# Reading a minibinder interface on a DUF2513 protein

A tyrosine on a loop is the landmark of this site on the target, a DUF2513 domain-containing protein from Lactobacillaceae. Near it lie the edge of a β-strand and a helical surface that mixes hydrophobic and charged side chains. The binder is a 67-residue minibinder. All structures and binding effects described here are inferred by computation, not observed in experiments.

Target sequence: MKLDHDCVRAILIWVESNVPVGNPRYTDELIDDLKSKWTEAEIIYCVAQLGEANLLDGGAVIQGGAIVINQVNKLTWKGHEYLDNIRDDGIWKETKATVFSKVGNASLSIISSLAAKLIETKLGL

Starting binder: MRLYVLKVDDGEYVLYDDDADEPLAFDADGNLIEPSEDNVSKINAPTEEDAVRLARRFLPKFEIVEQ

The two are predicted to dock like this:
Amino acid sequence: MKLDHDCVRAILIWVESNVPVGNPRYTDELIDDLKSKWTEAEIIYCVAQLGEANLLDGGAVIQGGAIVINQVNKLTWKGHEYLDNIRDDGIWKETKATVFSKVGNASLSIISSLAAKLIETKLGL
Amino acid sequence: MRLYVLKVDDGEYVLYDDDADEPLAFDADGNLIEPSEDNVSKINAPTEEDAVRLARRFLPKFEIVEQ
């Protein structure tokens, strides 16, 4: 299953907006809020990849092919950095246009770097 | 098939059916898979009630029985 970068972004925004410090949320609440746009399988896959990549603390992960269900605790520091680069709708739209129309797909690292460069340009740096 | 959750540590649950002698494993789609040494499915939840609710969400093909 391909990693949907729009789904990834929506998950990170959801966690930032809906999971207060010290008050974890369950993964089914996240799925319920996002399932109008993505299938439950796509959302679970993105949550698992974000956990594996250490952008998300908790959620649902795959270990040896078996699902392990956790509470959603918080964005990690790495998750906050990625989201900060791509949270602006204008930056995200331009980043996607640069990456996806020209090469079809890119890693989170490449996407984050391009968004950061675009932010720097807009700040006159 | 009827499943129940079993507490194995504080805040940690595994899944059994009525006839199983060992914990079960499920993939991300909620399909039963062959367990191995380190790949049984687990639910980390503060209470059994929360574990049952999460099991019902992720394993909709099965009946989750409360004890």
């Amino acid at each position: 299953m391909k990693l949907d970068h729009d789904c990834v972004r929506a998950i990170l925004i959801w966690v930032e907006s809906n999971v207060p410090v010290g008050n974890p949320r369950y993964t089914d609440e996240l799925i319920d809020d996002l399932k109008s746009k993505w299938t439950e399988a796509e959302i679970i896959y993105c949550v698992a990849q974000l956990g594996e990549a250490n952008l998300l603390d908790g959620g649902a992960v795959i270990q040896g092919g078996a699902i392990v269900i956790n509470q959603v605790n918080k964005l990690t520091w790495k998750g906050h950095e990625y989201l900060d680069n791509i949270r602006d709708d204008g930056i995200w739209k331009e980043t996607k246009a640069t990456v996806f129309s020209k090469v079809g797909n890119a890693s989170l690292s490449i996407i984050s770097s391009l968004a950061a460069k675009l932010i720097e340009t807009k700040l006159g740096l | 098939m009827r499943l129940y959750v079993l507490k194995v540590d504080d805040g940690e649950y595994v899944l059994y059916d009525d006839d199983a002698d060992e914990p079960l494993a499920f993939d991300a789609d909620g399909n039963l898979i062959e367990p191995s040494e380190d790949n049984v499915s687990k639910i980390n939840a503060p209470t059994e009630e929360d574990a049952v609710r999460l099991a019902r969400r992720f394993l909709p093909k099965f009946e989750i029985v409360e004890q």

In the starting model, binder Phe26, Lys42 and Asn44 form backbone hydrogen bonds with the target strand at Ile67 and Ile69. From the binder's helix, Asp50 hydrogen-bonds to the landmark, target Tyr26, while Arg53 and Arg57 reach acidic target residues. Each design below makes one substitution in the parent, meaning the best design so far.

## Along the target's strand

Phe26Tyr adds a hydroxyl to a binder strand residue whose backbone pairs with target Ile67. The computed result is weaker binding to the target. The variant has no reliable placement, so its contacts cannot explain the loss. Tyrosine can make the same backbone bond as phenylalanine, which suggests that the difficulty lies in accommodating the hydroxyl.

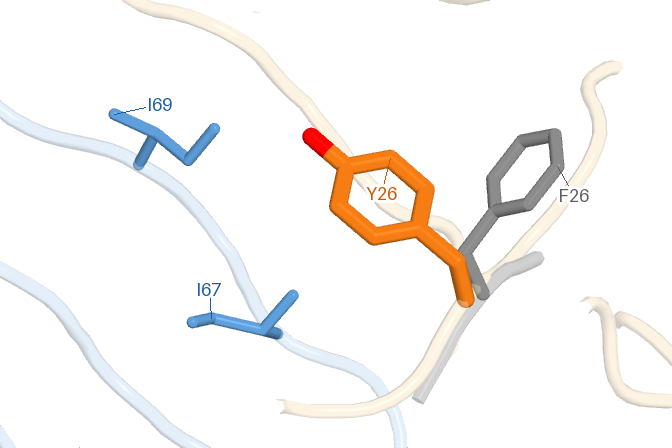
Phe26Tyr beside target Ile67 and Ile69, with the old side chain in gray, the new one in orange and target residues in blue. These views use one predicted model apiece and draw its polar contacts as dashes; the text follows the consensus of the predictions, so the two can differ.

Ser41Trp puts a large indole in a binder loop, where serine rests against target Ile67 and hydrogen-bonds to its backbone. In the prediction, this substitution appears to compromise binding. No dependable bound structure emerges. A small polar side chain can approach a backbone closely, and tryptophan is probably too bulky to do the same here.

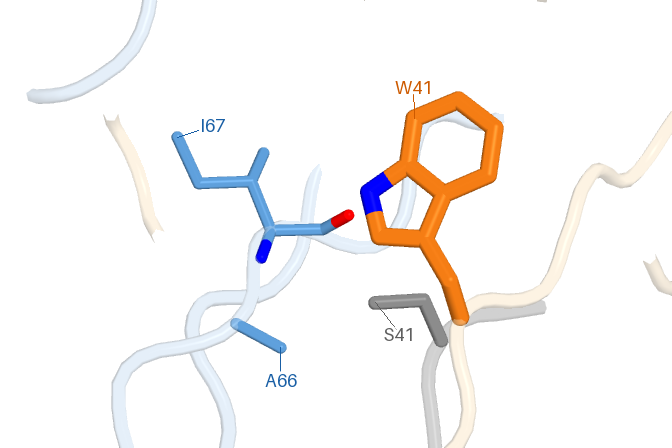
Ser41Trp with target Ala66 and Ile67.

Ala25Leu enlarges a binder strand residue that only grazes target Ala66. Its predicted effect on binding is detrimental, and the model cannot place the binder with confidence. A light contact does not always mean there is room to fill, and leucine may crowd its neighbors.

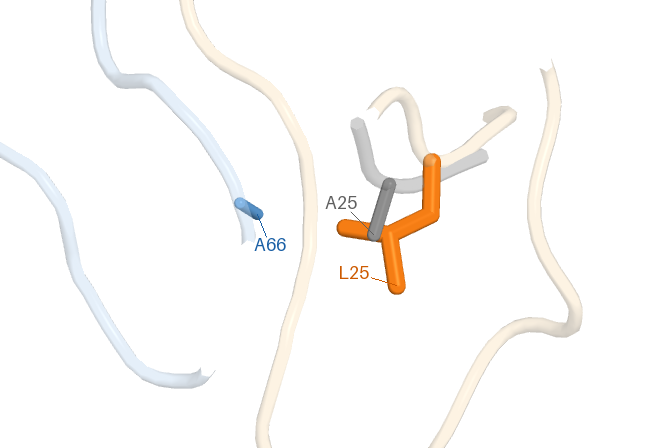
Ala25Leu next to target Ala66.

Ala25Glu replaces the same alanine, at the fringe of target Ala66, with an acidic side chain. Weaker binding is computed, again without a trustworthy pose. Since a hydrophobic and a charged replacement both do worse, size is the simplest shared explanation.

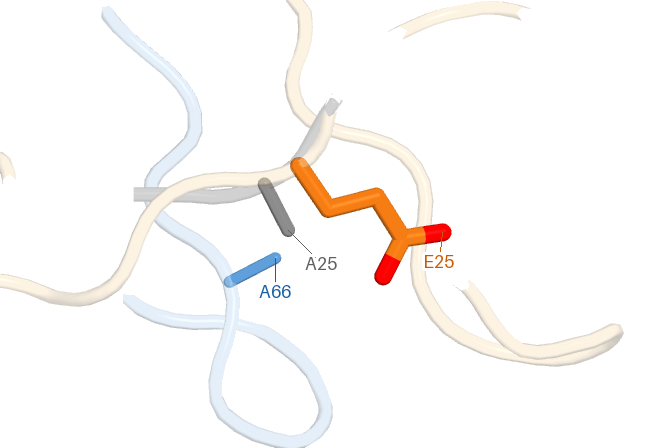
Ala25Glu next to target Ala66.

## The face of the binder's helix

Leu54Gln introduces an amide where the binder's leucine lies against target Tyr26, Asp28 and Ile69. By the calculation, the change appears to weaken binding, and the new contacts are uncertain. Glutamine is roughly leucine's size, so the likely cost is putting a polar group against the target's ring and aliphatic surface.

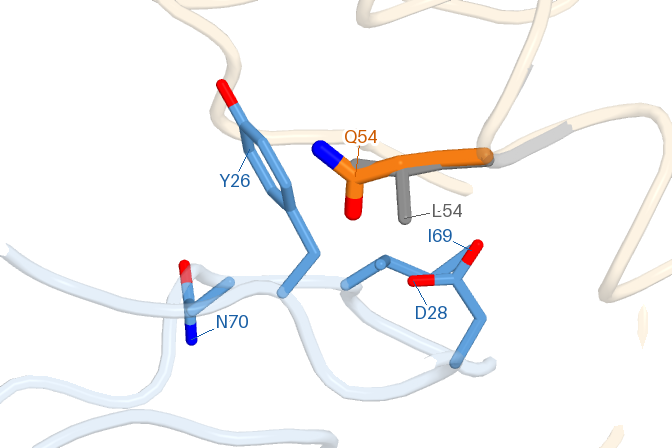
Leu54Gln, laid onto the parent's pose, with target Tyr26, Asp28, Ile69 and Asn70.

Phe58Lys exchanges a ring for a flexible, charged chain one helical turn along. The binder's phenylalanine nestles among target Thr27, Ile31, Ile44, Ile67 and Ile69. The modelled effect on binding is unfavorable, with no convincing arrangement of the complex. An isoleucine-rich patch presumably offers little to compensate for stripping water from a charge. The starting design remains the parent.

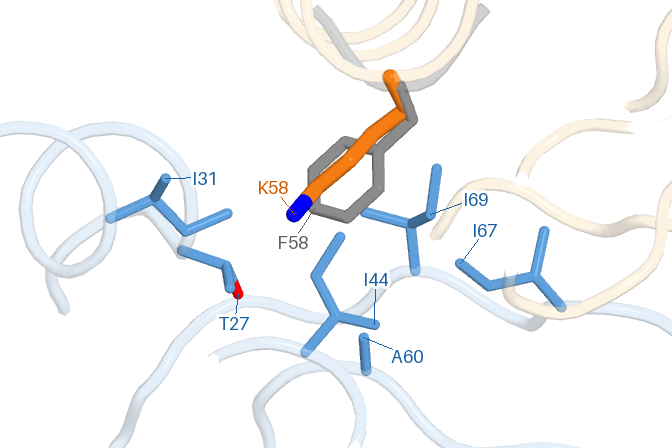
Phe58Lys, laid onto the parent's pose, among target Thr27, Ile31, Ile44, Ile67 and Ile69.

## The loop facing target Tyr26

Pro46Asn alters the binder loop just before the helix, where proline leans on target Tyr26. The computation gives much tighter binding to the target. Asn46 hydrogen-bonds with Tyr26 through both backbone and side-chain interactions, and neighboring binder Ala45 now settles against that tyrosine. Proline has neither a backbone NH nor a polar side chain, so the gain plausibly reflects new bonding groups and a loop freer to adjust. This design becomes the parent.

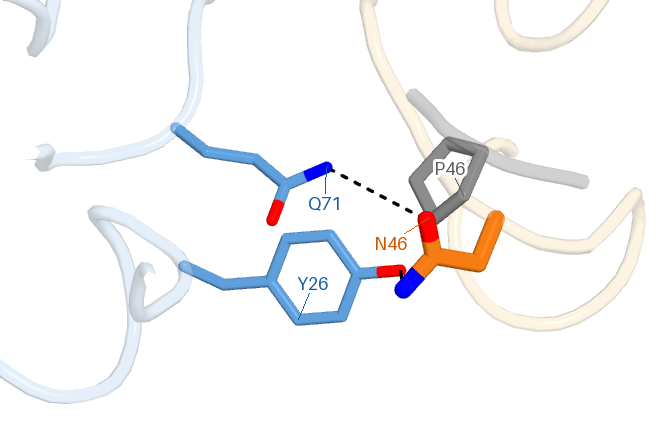
Pro46Asn with target Tyr26 and Gln71.

Ala45Leu enlarges the binder alanine that now touches target Tyr26. In the model, it appears to compromise binding severely. With no reliable pose, the cause is conjecture, but a methyl group may be all that fits while the loop stays close enough to make its hydrogen bonds.

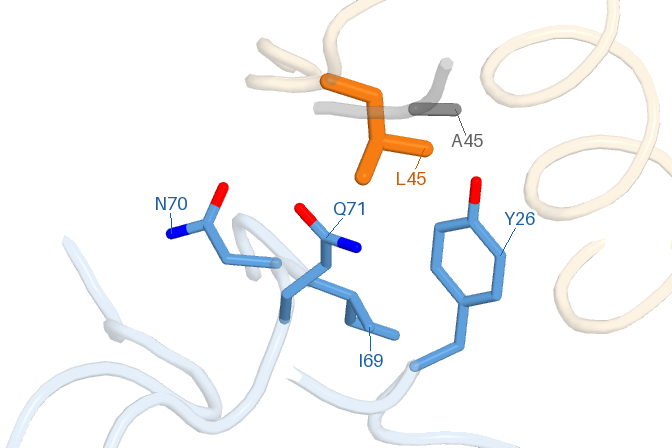
Ala45Leu with target Tyr26, Ile69, Asn70 and Gln71.

Asn46Glu swaps the binder's amide, hydrogen-bonded to target Tyr26, for a longer, acidic side chain. The predicted effect on binding is strongly detrimental. Glu46 keeps the backbone hydrogen bond but loses the side-chain one, while binder Asn44 gains contact with target Asn70. Removing proline therefore seems insufficient by itself: asparagine's short reach and neutral amide probably matter too. The parent keeps Asn46.

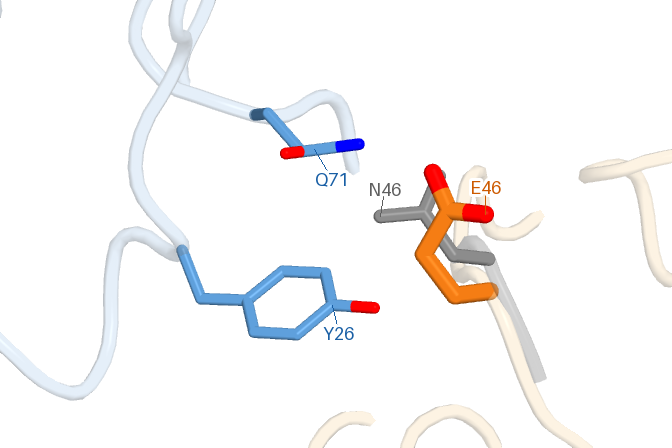
Asn46Glu with target Tyr26 and Gln71.

## Around the target's isoleucines

Ala28Ile places a branched hydrophobic side chain in another binder loop, where alanine contacts target Ile62. Far tighter binding is computed. Ile28 reaches Ile44 and Tyr45 on a target helix. Some packing is lost elsewhere: binder Ser41, Ile43 and Phe58 ease away from target Ile67, Ile69 and Ala60, respectively. Covering the helix's nonpolar surface apparently outweighs those losses. The new parent carries both Ile28 and Asn46.

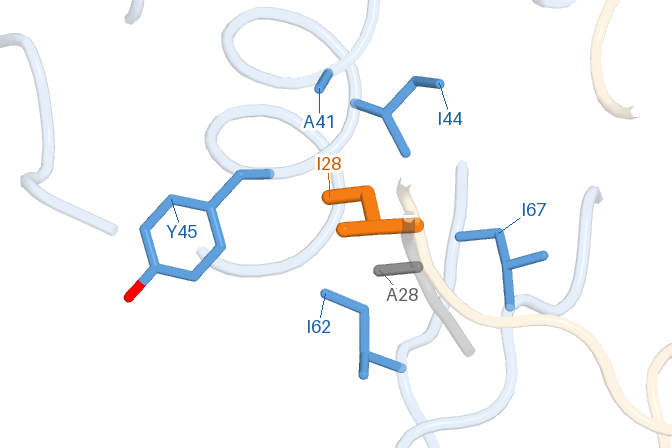
Ala28Ile with target Ala41, Ile44, Tyr45, Ile62 and Ile67.

Ile43Val trims a carbon from a binder strand residue that now only brushes target Ile69. By the prediction, it appears to impair binding. Val43 sits against Ile69, binder Ser41 and Phe58 gain contact with target Ile67, and binder Ile28 trades target Tyr45 for Ile62. Binder Asn46 also loses a hydrogen bond that it makes to target Gln71 in the parent. The binder may be shifting toward the strand at the expense of more valuable contacts, which is a reason to inspect the whole interface after even a small substitution.

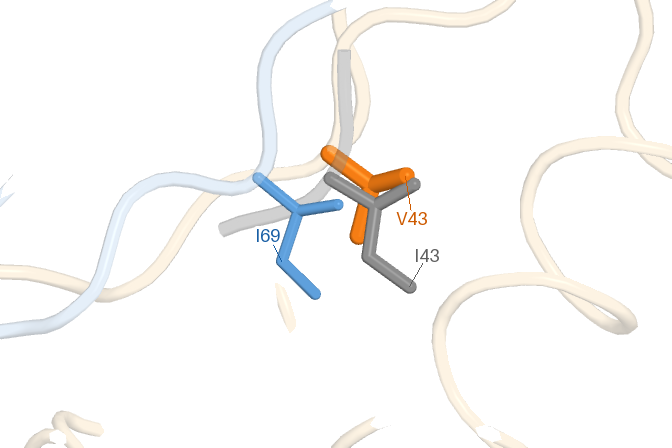
Ile43Val beside target Ile69.

Ser41Gln lengthens the binder residue that still hydrogen-bonds to the backbone of target Ile67, while keeping it polar. Its modelled effect on binding is sharply negative, and the bound arrangement is unresolved. Taken with the tryptophan result, this suggests that the position needs a short side chain, and that the ability to hydrogen-bond is not enough.

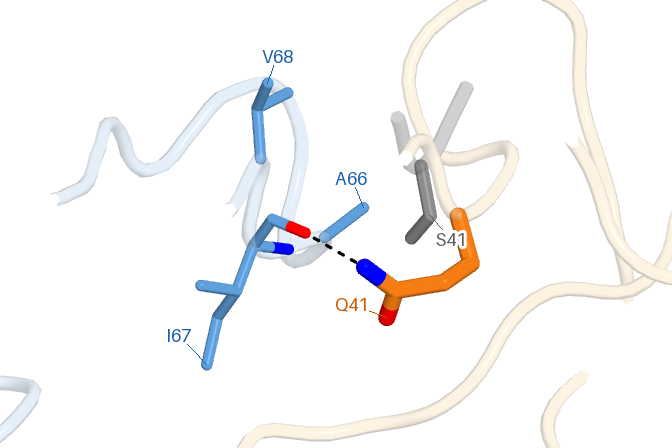
Ser41Gln with target Ala66, Ile67 and Val68.

## The binder's helix against target residues 26 to 31

Phe58Tyr adds a hydroxyl to the binder ring that, in this parent, contacts target Thr27, Ile31, Ile44 and Ile69. Computed binding is essentially unaltered. Tyr58 stays against those isoleucines and hydrogen-bonds to target Thr27, and binder Asn44 gains a hydrogen bond to the backbone of target Ile69. Unlike lysine, tyrosine preserves the ring, which probably does most of the work. Its new bond may merely repay the cost of removing water from the hydroxyl. The parent retains Phe58.

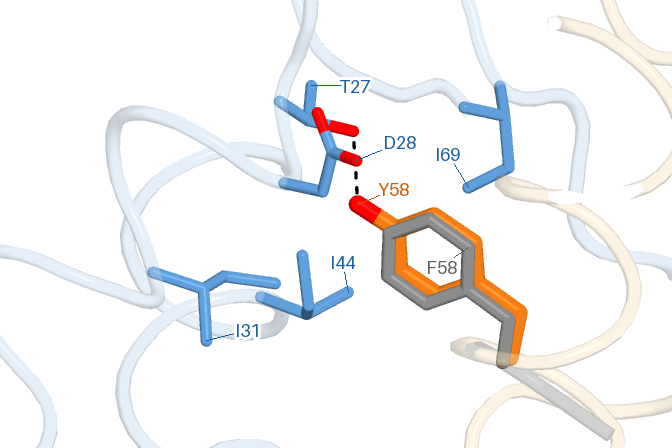
Phe58Tyr with target Thr27, Asp28, Ile31, Ile44 and Ile69.

Leu54Lys brings a positive charge to where the binder's leucine meets target Tyr26 and Asp28. In the calculation, it appears to damage binding badly. No credible pose is available to show a salt bridge with Asp28. As with glutamine, the likely problem is lost hydrophobic contact, which a nearby opposite charge need not make up for.

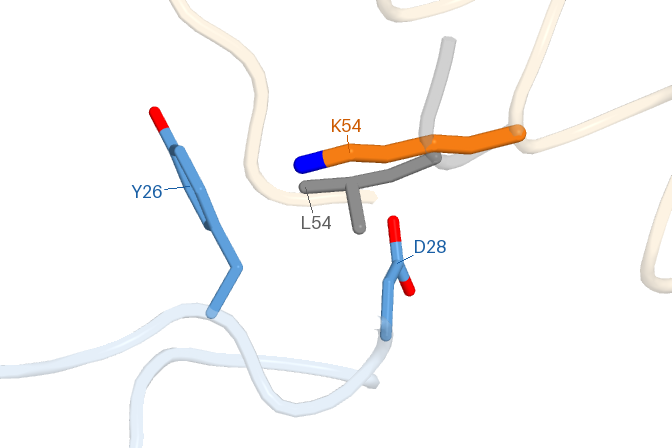
Leu54Lys with target Tyr26 and Asp28.

## The target's glycine turn

Ile33Tyr puts an aromatic side chain on a binder strand, where isoleucine lies over target Gly65 and Ala66. The predicted effect on binding is favorable. Tyr33 keeps contact with Ala66 and hydrogen-bonds to the backbone of both residues, while binder Phe26 now rests against target Ile67 and Ile69. Glycine leaves its backbone accessible, so a side chain offering both a contact surface and a hydroxyl plausibly suits this turn. Tyr33 joins Ile28 and Asn46 in the parent.

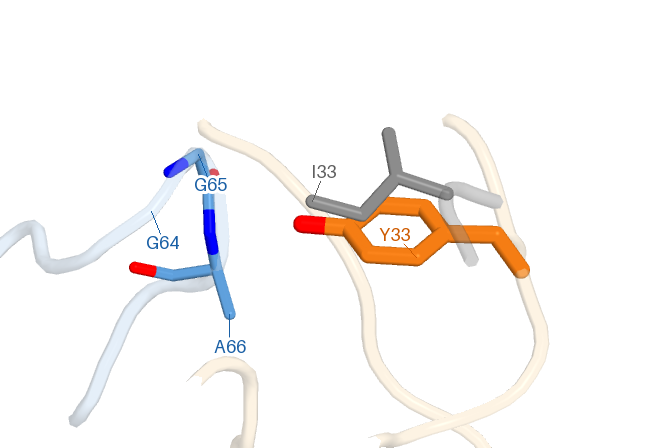
Ile33Tyr with target Gly64, Gly65 and Ala66.

Asn39Gly removes a binder loop side chain that touches target Gly64 and hydrogen-bonds to the backbone of target Ala66. Much weaker binding is computed. Gly39 only skims target Gln63, Gly64 and Ala66. Binder Phe26 loses its side-chain contacts with target Ile67 and Ile69, and binder Asn46 its bond to target Gln71. New contacts from binder Ile28, Tyr33 and Ser41 do not compensate. Asparagine probably anchors the loop to the turn, and glycine's flexibility may add to the cost. The parent keeps Asn39.

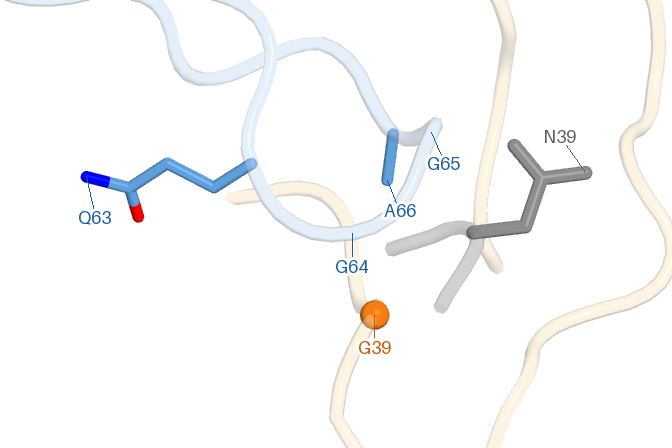
Asn39Gly with target Gln63, Gly64, Gly65 and Ala66.

## The interface as a whole

The best design combines Ala28Ile, Ile33Tyr and Pro46Asn, and its predicted binding is far better than that of the starting binder.

Final binder: MRLYVLKVDDGEYVLYDDDADEPLAFDIDGNLYEPSEDNVSKINANTEEDAVRLARRFLPKFEIVEQ

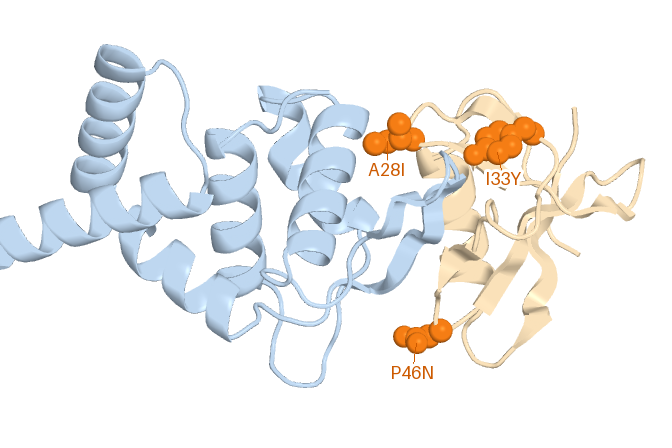
The final complex, with the target in pale blue, the binder in pale orange and the side chains that differ from the start as orange spheres.

The predictions favor a binder that pairs with the target's strand through the backbones of positions 26, 42 and 44, and matches its side chains to the surfaces around it. On the nonpolar surfaces, they favor isoleucine at binder position 28 against target Ile44 and Tyr45, leucine at 54 beside target Tyr26, and an aromatic ring at 58, either phenylalanine or tyrosine. For hydrogen bonding, they favor binder Asn46 facing target Tyr26 and Gln71, with binder Tyr33, Asn39 and Ser41 along the backbone of the target's turn and strand. Binder Asp50 still bonds to target Tyr26, Arg53 forms a salt bridge with target Asp28, and Arg57 pairs with target Asp32 and Glu40, although no substitution tests their importance.

The predictions argue against larger side chains at binder positions 25, 41 and 45, polar or charged replacements at 54, and lysine at 58. They also disfavor glutamate at 46, glycine at 39, and even the conservative changes to tyrosine at 26 and valine at 43.